The binder covered a helical surface of the transcriptional repressor RcnR, where a strip of leucine, isoleucine and valine side chains runs among charged residues. It was a minibinder of 91 residues, and it laid its first two helices against this surface.

Target sequence: MSHTIRDKQKLKARASKIQGQVVALKKMLDEPHECAAVLQQIAAIRGAVNGLMREVIKGHLTEHIVHQGDELKREEDLDVVLKVLDSYIK

Starting binder sequence: SEEERERQAQYFFQVALQLLAVVLRRVDKSKAPAKKTERAVKEAFDFFFDVVKMAEAGKSPEEIFAVADDFKADQADFMTDEEFYDVIRNV

Computed backbone of the complex, before any changes:
Amino acid sequence: MSHTIRDKQKLKARASKIQGQVVALKKMLDEPHECAAVLQQIAAIRGAVNGLMREVIKGHLTEHIVHQGDELKREEDLDVVLKVLDSYIK
Amino acid sequence: SEEERERQAQYFFQVALQLLAVVLRRVDKSKAPAKKTERAVKEAFDFFFDVVKMAEAGKSPEEIFAVADDFKADQADFMTDEEFYDVIRNV
């Protein structure tokens, strides 16, 4: 659908931000630096990846779970999502 | 202590996950209109990630329970008070 194309662009923009953050991390490692600055950059990348995961789950998988007519398939998809989230909070 | 803070965070992580599961499973079996179920699912995911973020940031139990109470009220069509409190008590 047309809103799916716009959602795709938003997800790609988030991915591009993460890419830039990784490039910046590599540059920091090539220079004299404080360990705290490297750790802060890693934490920022982790947060950005988590943000991307949230958008994917909320937008895309939510529509598939809600609109899938096959009960067994819906239960399988739900179990996968819950397992992914359980892994995330570990 | 750091161990107590980690244990508290893990408690709220599991509370958020189990409350999300309650709503998602009820929505899956629901005959409610698609727009209502879509909103409920999106709100449940938002709630899960909000609680995880709050627990990671070390927010007080009072602050996190306030968000959970709002969620209970918002999801009354898909989660009973009994189901909500069973999760709170048994995590």

All structures were computed, and each effect on binding was judged from a model's assessment of the predicted interface, not from measurement. Each variant was made from the best design so far, called the baseline.

## V41I

Val41, on helix 2 of the binder, only grazed the target's Thr62 and Val66. Against the baseline, the V41I variant roughly tied on predicted affinity. The longer isoleucine reached target Ile65, but the binder lost the backbone hydrogen bond from its Asp28 to target Arg74 and the salt bridge from its Lys29 to target Glu75. The gain and losses may have offset one another, and valine was retained.

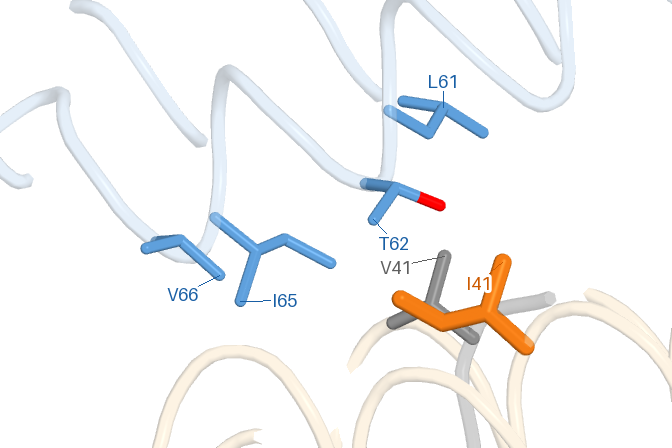
V41I near target Leu61, Thr62, Ile65 and Val66, with the old side chain in gray, the new one in orange and target residues in blue. Dashes in these pictures mark polar contacts in a single prediction; the text goes by what most predictions agree on, which may be fewer bonds.

## K42F

The next residue on helix 2, Lys42, rested against target Thr62. With phenylalanine in its place, computed affinity for the target was maintained. The ring lay against target Lys58 instead, and binder Asp46 gained a salt bridge with target Arg54. The positive charge appeared dispensable, but the ring offered no clear advantage and was not kept.

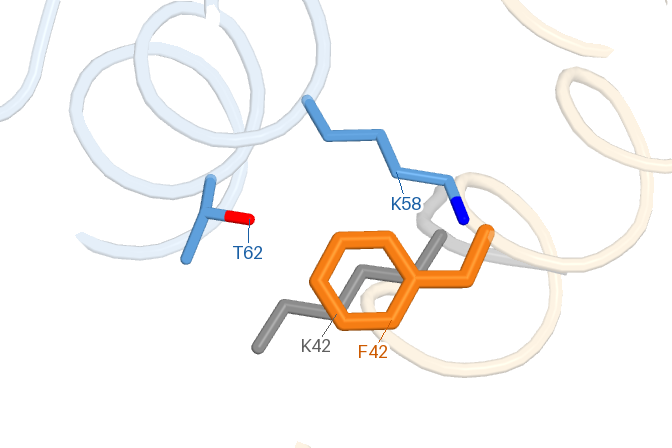
K42F beside target Lys58 and Thr62.

## F45V

Phe45, also on helix 2, contacted the target's Ile57, Val81 and Leu85. Once F45V was made, the binder was predicted to grip the target far more tightly than the baseline did.

Valine kept the contact with target Ile57 and met Lys58, giving up Val81 and Leu85. Elsewhere, binder Leu24 reached target Leu61, binder Phe49 reached target Ile57, and binder Asp46 paired with target Arg54, although the backbone hydrogen bond from binder Asp28 to target Arg74 was lost. The bulky ring had probably held the helices away from the target, and a smaller hydrophobic side chain let its neighbours settle. This variant became the baseline.

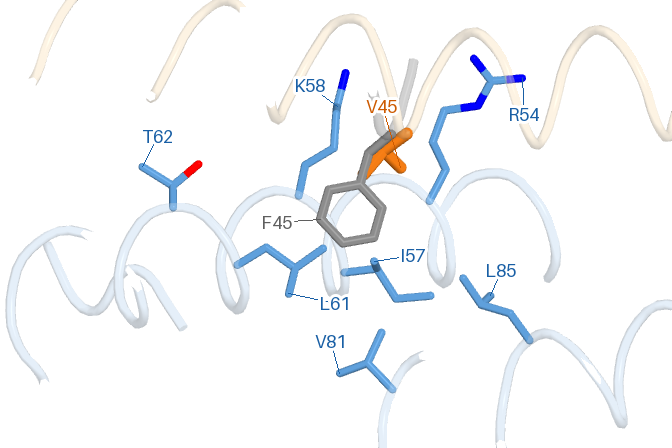
F45V among target Arg54, Ile57, Lys58, Leu61, Thr62, Val81 and Leu85.

## F49Y

One turn further along helix 2, Phe49 sat among the target's Met53, Arg54, Ile57, Leu85 and Tyr88. The F49Y variant lost heavily to the baseline on predicted affinity. Of those partners, tyrosine kept only Arg54. A hydroxyl group is costly to bury without a hydrogen-bonding partner, and it may have kept the ring out of this largely nonpolar site. Phenylalanine stayed.

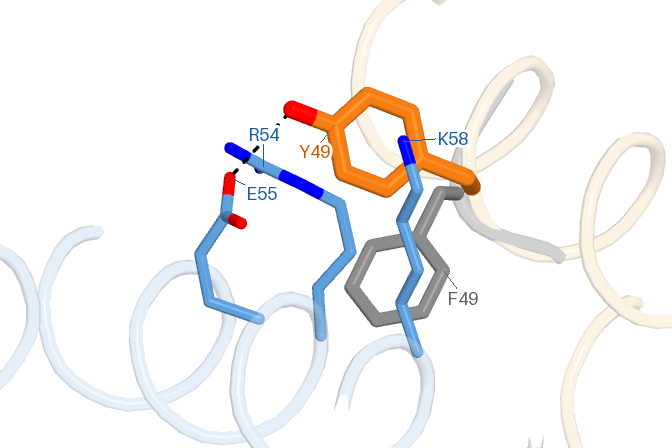
F49Y near target Arg54, Glu55 and Lys58, with the old binder laid onto the new pose.

## E38I

Glu38, earlier in helix 2, lay against target Thr62. The E38I variant's modelled affinity decreased sharply. Isoleucine contacted target Val66 and Arg74, and the binder as a whole adopted a different pose. A branched, wholly nonpolar residue here may have favored another docking arrangement, although the shift made a local cause hard to assign. The mutation was discarded.

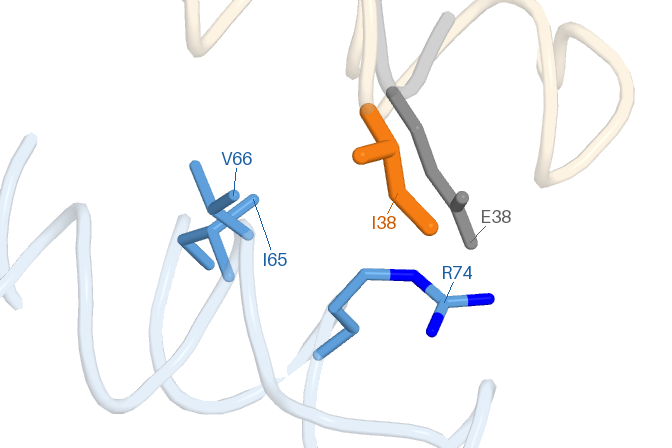
E38I near target Ile65, Val66 and Arg74, with the old binder superimposed on the new pose.

## D50A

Asp50 on helix 2 formed a salt bridge with target Arg54. With D50A in place, the binder was expected to hold the target more loosely than the baseline did. Alanine made no lasting contact with the target. Binder Arg25 gained packing against target Leu78, but this apparently did not make up for the missing charge pair, and aspartate was retained.

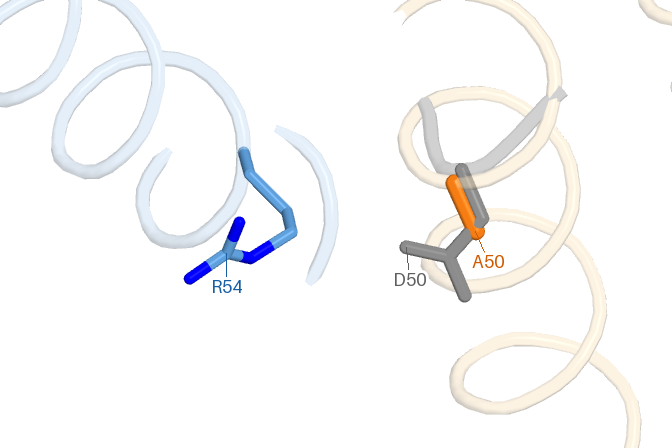
D50A opposite target Arg54.

## F13K

On helix 1 of the binder, Phe13 leaned on Ile89, near the end of the target chain. Against the baseline, the F13K variant won on predicted affinity. Lysine preserved that packing and added a hydrogen bond to the backbone of the same residue. It probably suited the site because its methylene groups can cover a hydrophobic side chain while its amine reaches a carbonyl oxygen, which a phenyl ring cannot hydrogen-bond in the same way. F13K joined F45V in the baseline.

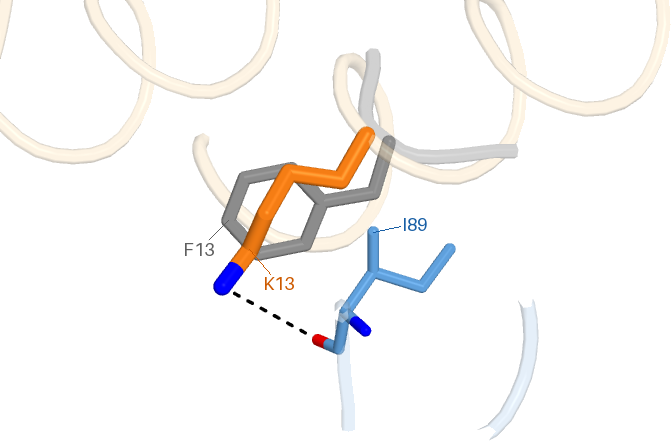
F13K beside target Ile89.

## E56T

Glu56, late in helix 2, formed a salt bridge with target Arg46. Predicted affinity decreased in the E56T variant. Threonine lost the bridge and only brushed target Lys90. Binder Lys13 gained packing and a backbone hydrogen bond at target Asp86, and binder Leu20 met target Leu82, but the binder's Leu17, Glu38 and Phe48 lost contact with the target's Ile89, Val66 and Tyr88, respectively. Removing a peripheral charge may thus have disturbed packing across the interface. Glutamate was kept.

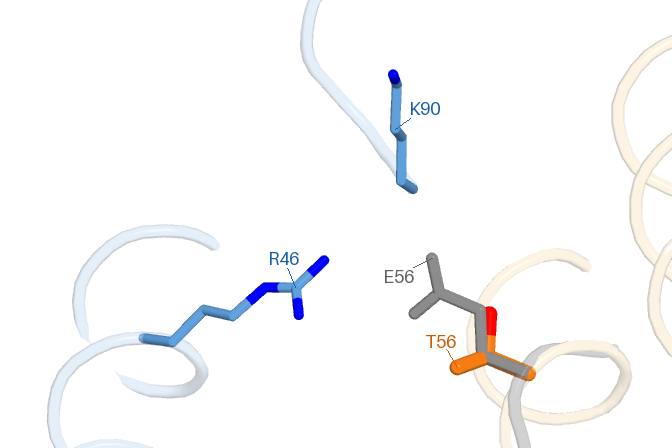
E56T with target Arg46 and Lys90.

## V27I

Val27 on helix 1 made only marginal contact with target Ile65. Once V27I was made, the modelled grip was about as tight as that of the baseline. Isoleucine scarcely reached the same residue, so the extra carbon seemed to bury little surface. The backbone hydrogen bond from binder Asp28 to target Arg74 returned without evident benefit, and the baseline stood.

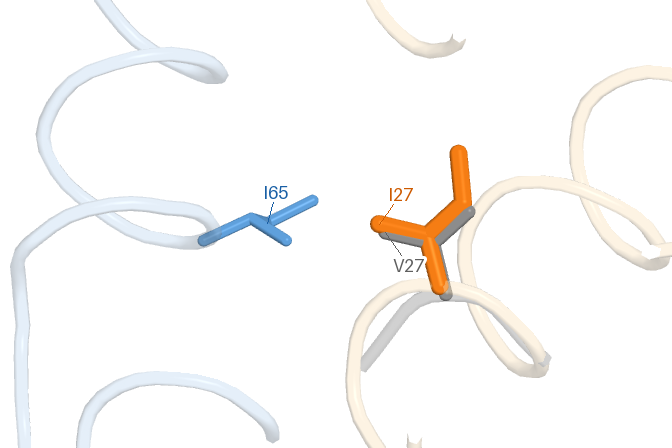
V27I near target Ile65.

## D28A

The adjacent Asp28 on helix 1 lay against target Arg74 and formed a salt bridge with it. The D28A variant beat the baseline on computed affinity.

Alanine gave up both interactions and made a backbone hydrogen bond to target Arg74, while binder Val41 gained contact with target Val66. The hydrogen bond alone was an unlikely explanation, since it had also appeared with V27I. In the starting design the aspartate had been close to target Glu75, so relief of repulsion between like charges may have contributed. D28A was carried forward with F13K and F45V.

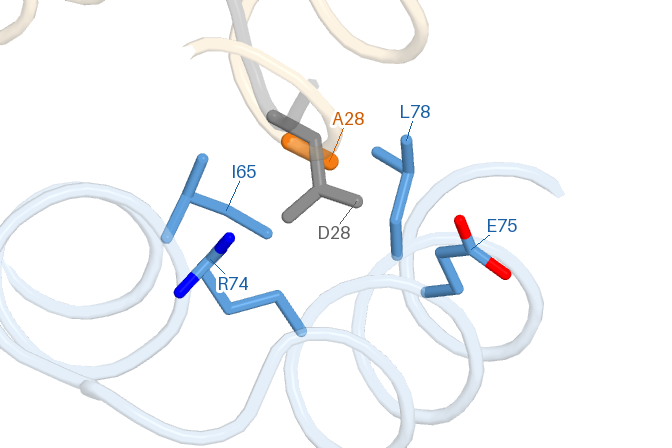
D28A among target Ile65, Arg74, Glu75 and Leu78.

## Q10I

Gln10 on helix 1 skimmed target Ile89. The Q10I variant's predicted affinity was essentially maintained. Isoleucine found no stable partner on the target, suggesting that this position lay too far out for a hydrophobic residue to help. The mutation was not adopted.

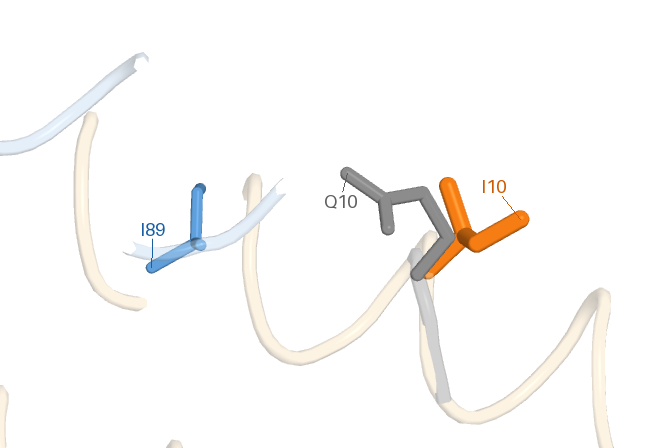
Q10I near target Ile89.

## E38Y

In the current baseline, Glu38 on helix 2 touched both Thr62 and Val66 of the target. With E38Y, the binder was predicted to hold on about as tightly as before. Tyrosine kept both contacts. Binder Ala28 and Lys29 gained packing against target Arg74 and Glu75, respectively, while binder Leu24 parted from target Leu61. A negative charge therefore seemed unnecessary here, and the result with isoleucine may have reflected its branching near the backbone or its lack of a polar tip. Glutamate remained.

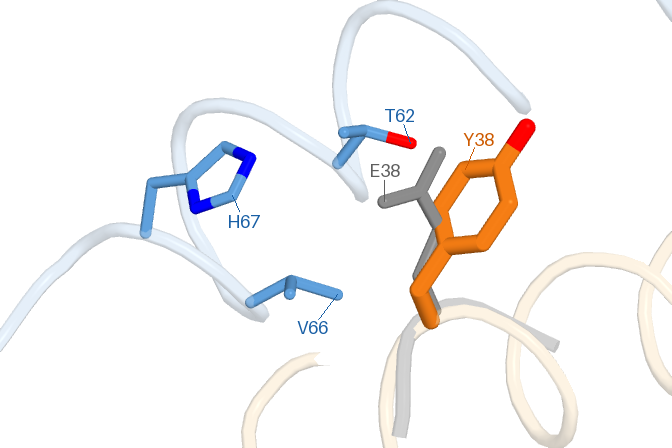
E38Y beside target Thr62, Val66 and His67.

## K42I

Lys42 on helix 2 now rested against target Lys58. The K42I variant drew about level with the baseline on modelled affinity. Isoleucine made the same contact, and the salt bridge between binder Glu56 and target Arg46, absent from this baseline, reappeared. As with phenylalanine, a different hydrocarbon surface seemed to serve about as well as the lysine chain. The baseline was unchanged.

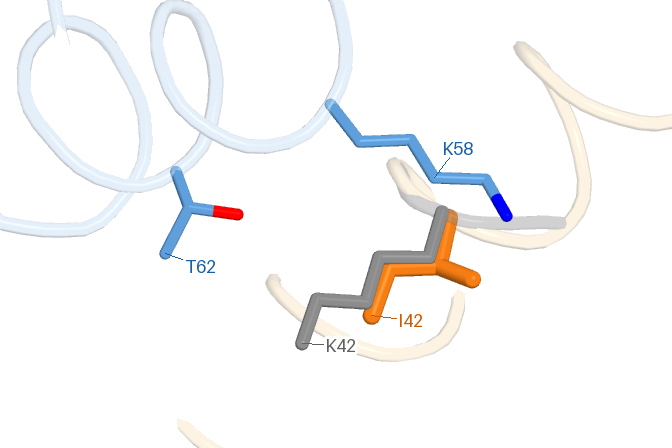
K42I with target Lys58 and Thr62.

## V41W

By this stage, Val41 on helix 2 was seated against target Leu61 and Val66. The V41W variant's computed affinity decreased. Tryptophan spread over target Lys58, Leu61 and Thr62, but binder Glu38 lost target Thr62 and Val66, and binder Phe48 lost target Tyr88. The site had accommodated isoleucine earlier, whereas the much larger indole probably displaced neighbouring contacts. Valine was retained.

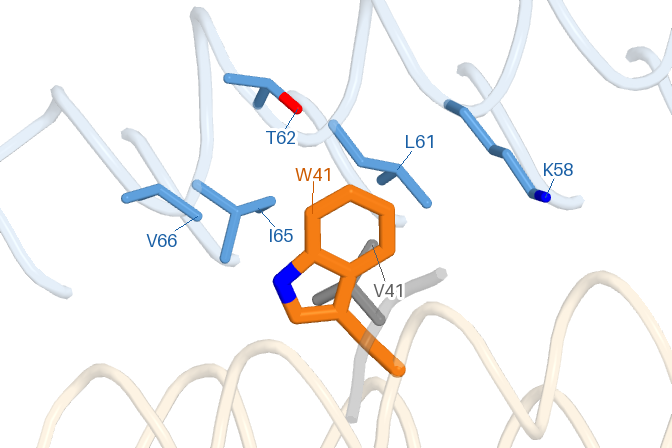
V41W among target Lys58, Leu61, Thr62, Ile65 and Val66.

## F48Y

Phe48 on helix 2 contacted the target's Leu85, Tyr88 and Ile89. After F48Y, the binder was expected to grip about as tightly as the baseline did. Tyrosine kept this packing and formed a hydrogen bond to the backbone of target Leu85, which may explain why a hydroxyl was tolerated here and not at binder position 49. Any gain was perhaps cancelled by the loss of the hydrogen bond from binder Lys13 to target Ile89 and the salt bridge from binder Arg25 to target Asp79. The mutation was not kept.

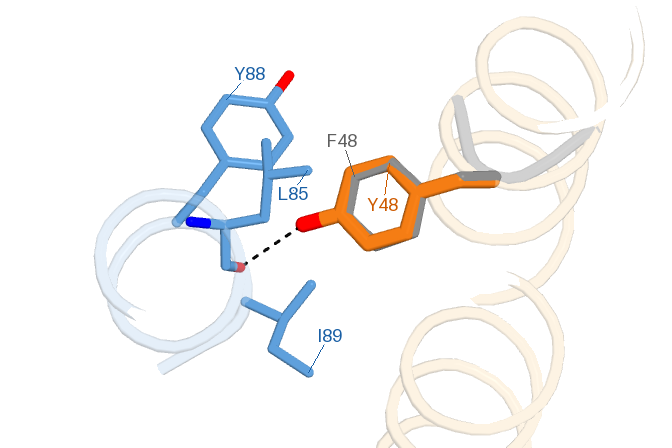
F48Y beside target Leu85, Tyr88 and Ile89.

## Q10F

Gln10 on helix 1, still in only glancing contact with target Ile89, was changed to phenylalanine. Against the baseline, the Q10F variant roughly tied on predicted affinity. Like isoleucine, the ring made no persistent contact, again suggesting a position outside the working interface. Glutamine stayed.

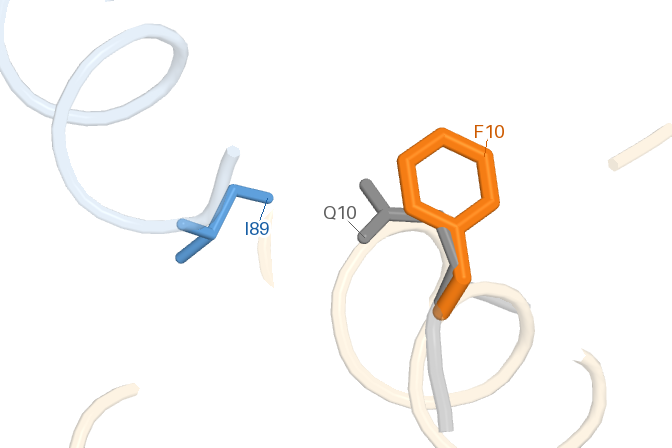
Q10F near target Ile89.

## The resulting design and the target's preferences

The best design overall was F13K/D28A/F45V. It was predicted to bind far better than the starting design, and its interface was modelled with confidence.

Final binder sequence: SEEERERQAQYFKQVALQLLAVVLRRVAKSKAPAKKTERAVKEAVDFFFDVVKMAEAGKSPEEIFAVADDFKADQADFMTDEEFYDVIRNV

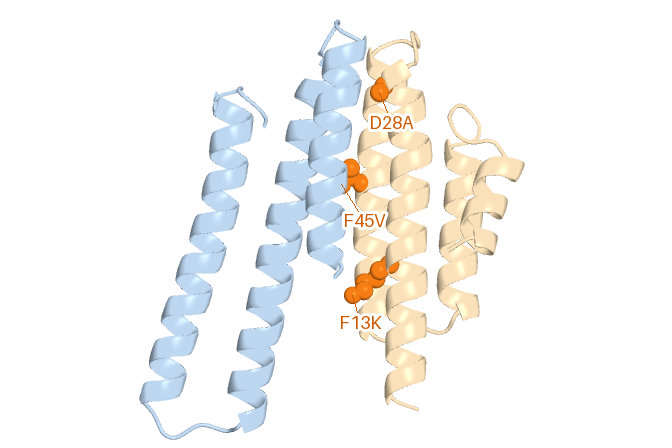
The final complex, with the target in pale blue, the binder in pale orange and the side chains of F13K/D28A/F45V as orange spheres.

The predictions favored a hydrophobic core with carefully matched side-chain sizes. On binder helix 2, this meant compact aliphatic residues at positions 41 and 45, facing target Ile57, Leu61 and Val66. It also meant an aromatic ring at position 48 against target Leu85, Tyr88 and Ile89, and phenylalanine at position 49 against target Met53, Arg54, Ile57 and Tyr88. On helix 1, Leu17, Ala21 and Leu24 completed the nonpolar face, although they were never varied.

Around this core, the models favored binder Asp46 and Asp50 opposite the basic patch of target Arg54 and Lys58, and glutamate over threonine at binder position 56. They also preferred lysine at binder position 13, reaching the backbone of target Ile89, and alanine over aspartate at binder position 28. Binder positions 10, 27 and 42 were indifferent to the substitutions tried. The predictions argued against large rings at binder positions 41 and 45, a hydroxyl on the ring at 49, isoleucine at 38, and removal of the acidic side chains at 50 and 56.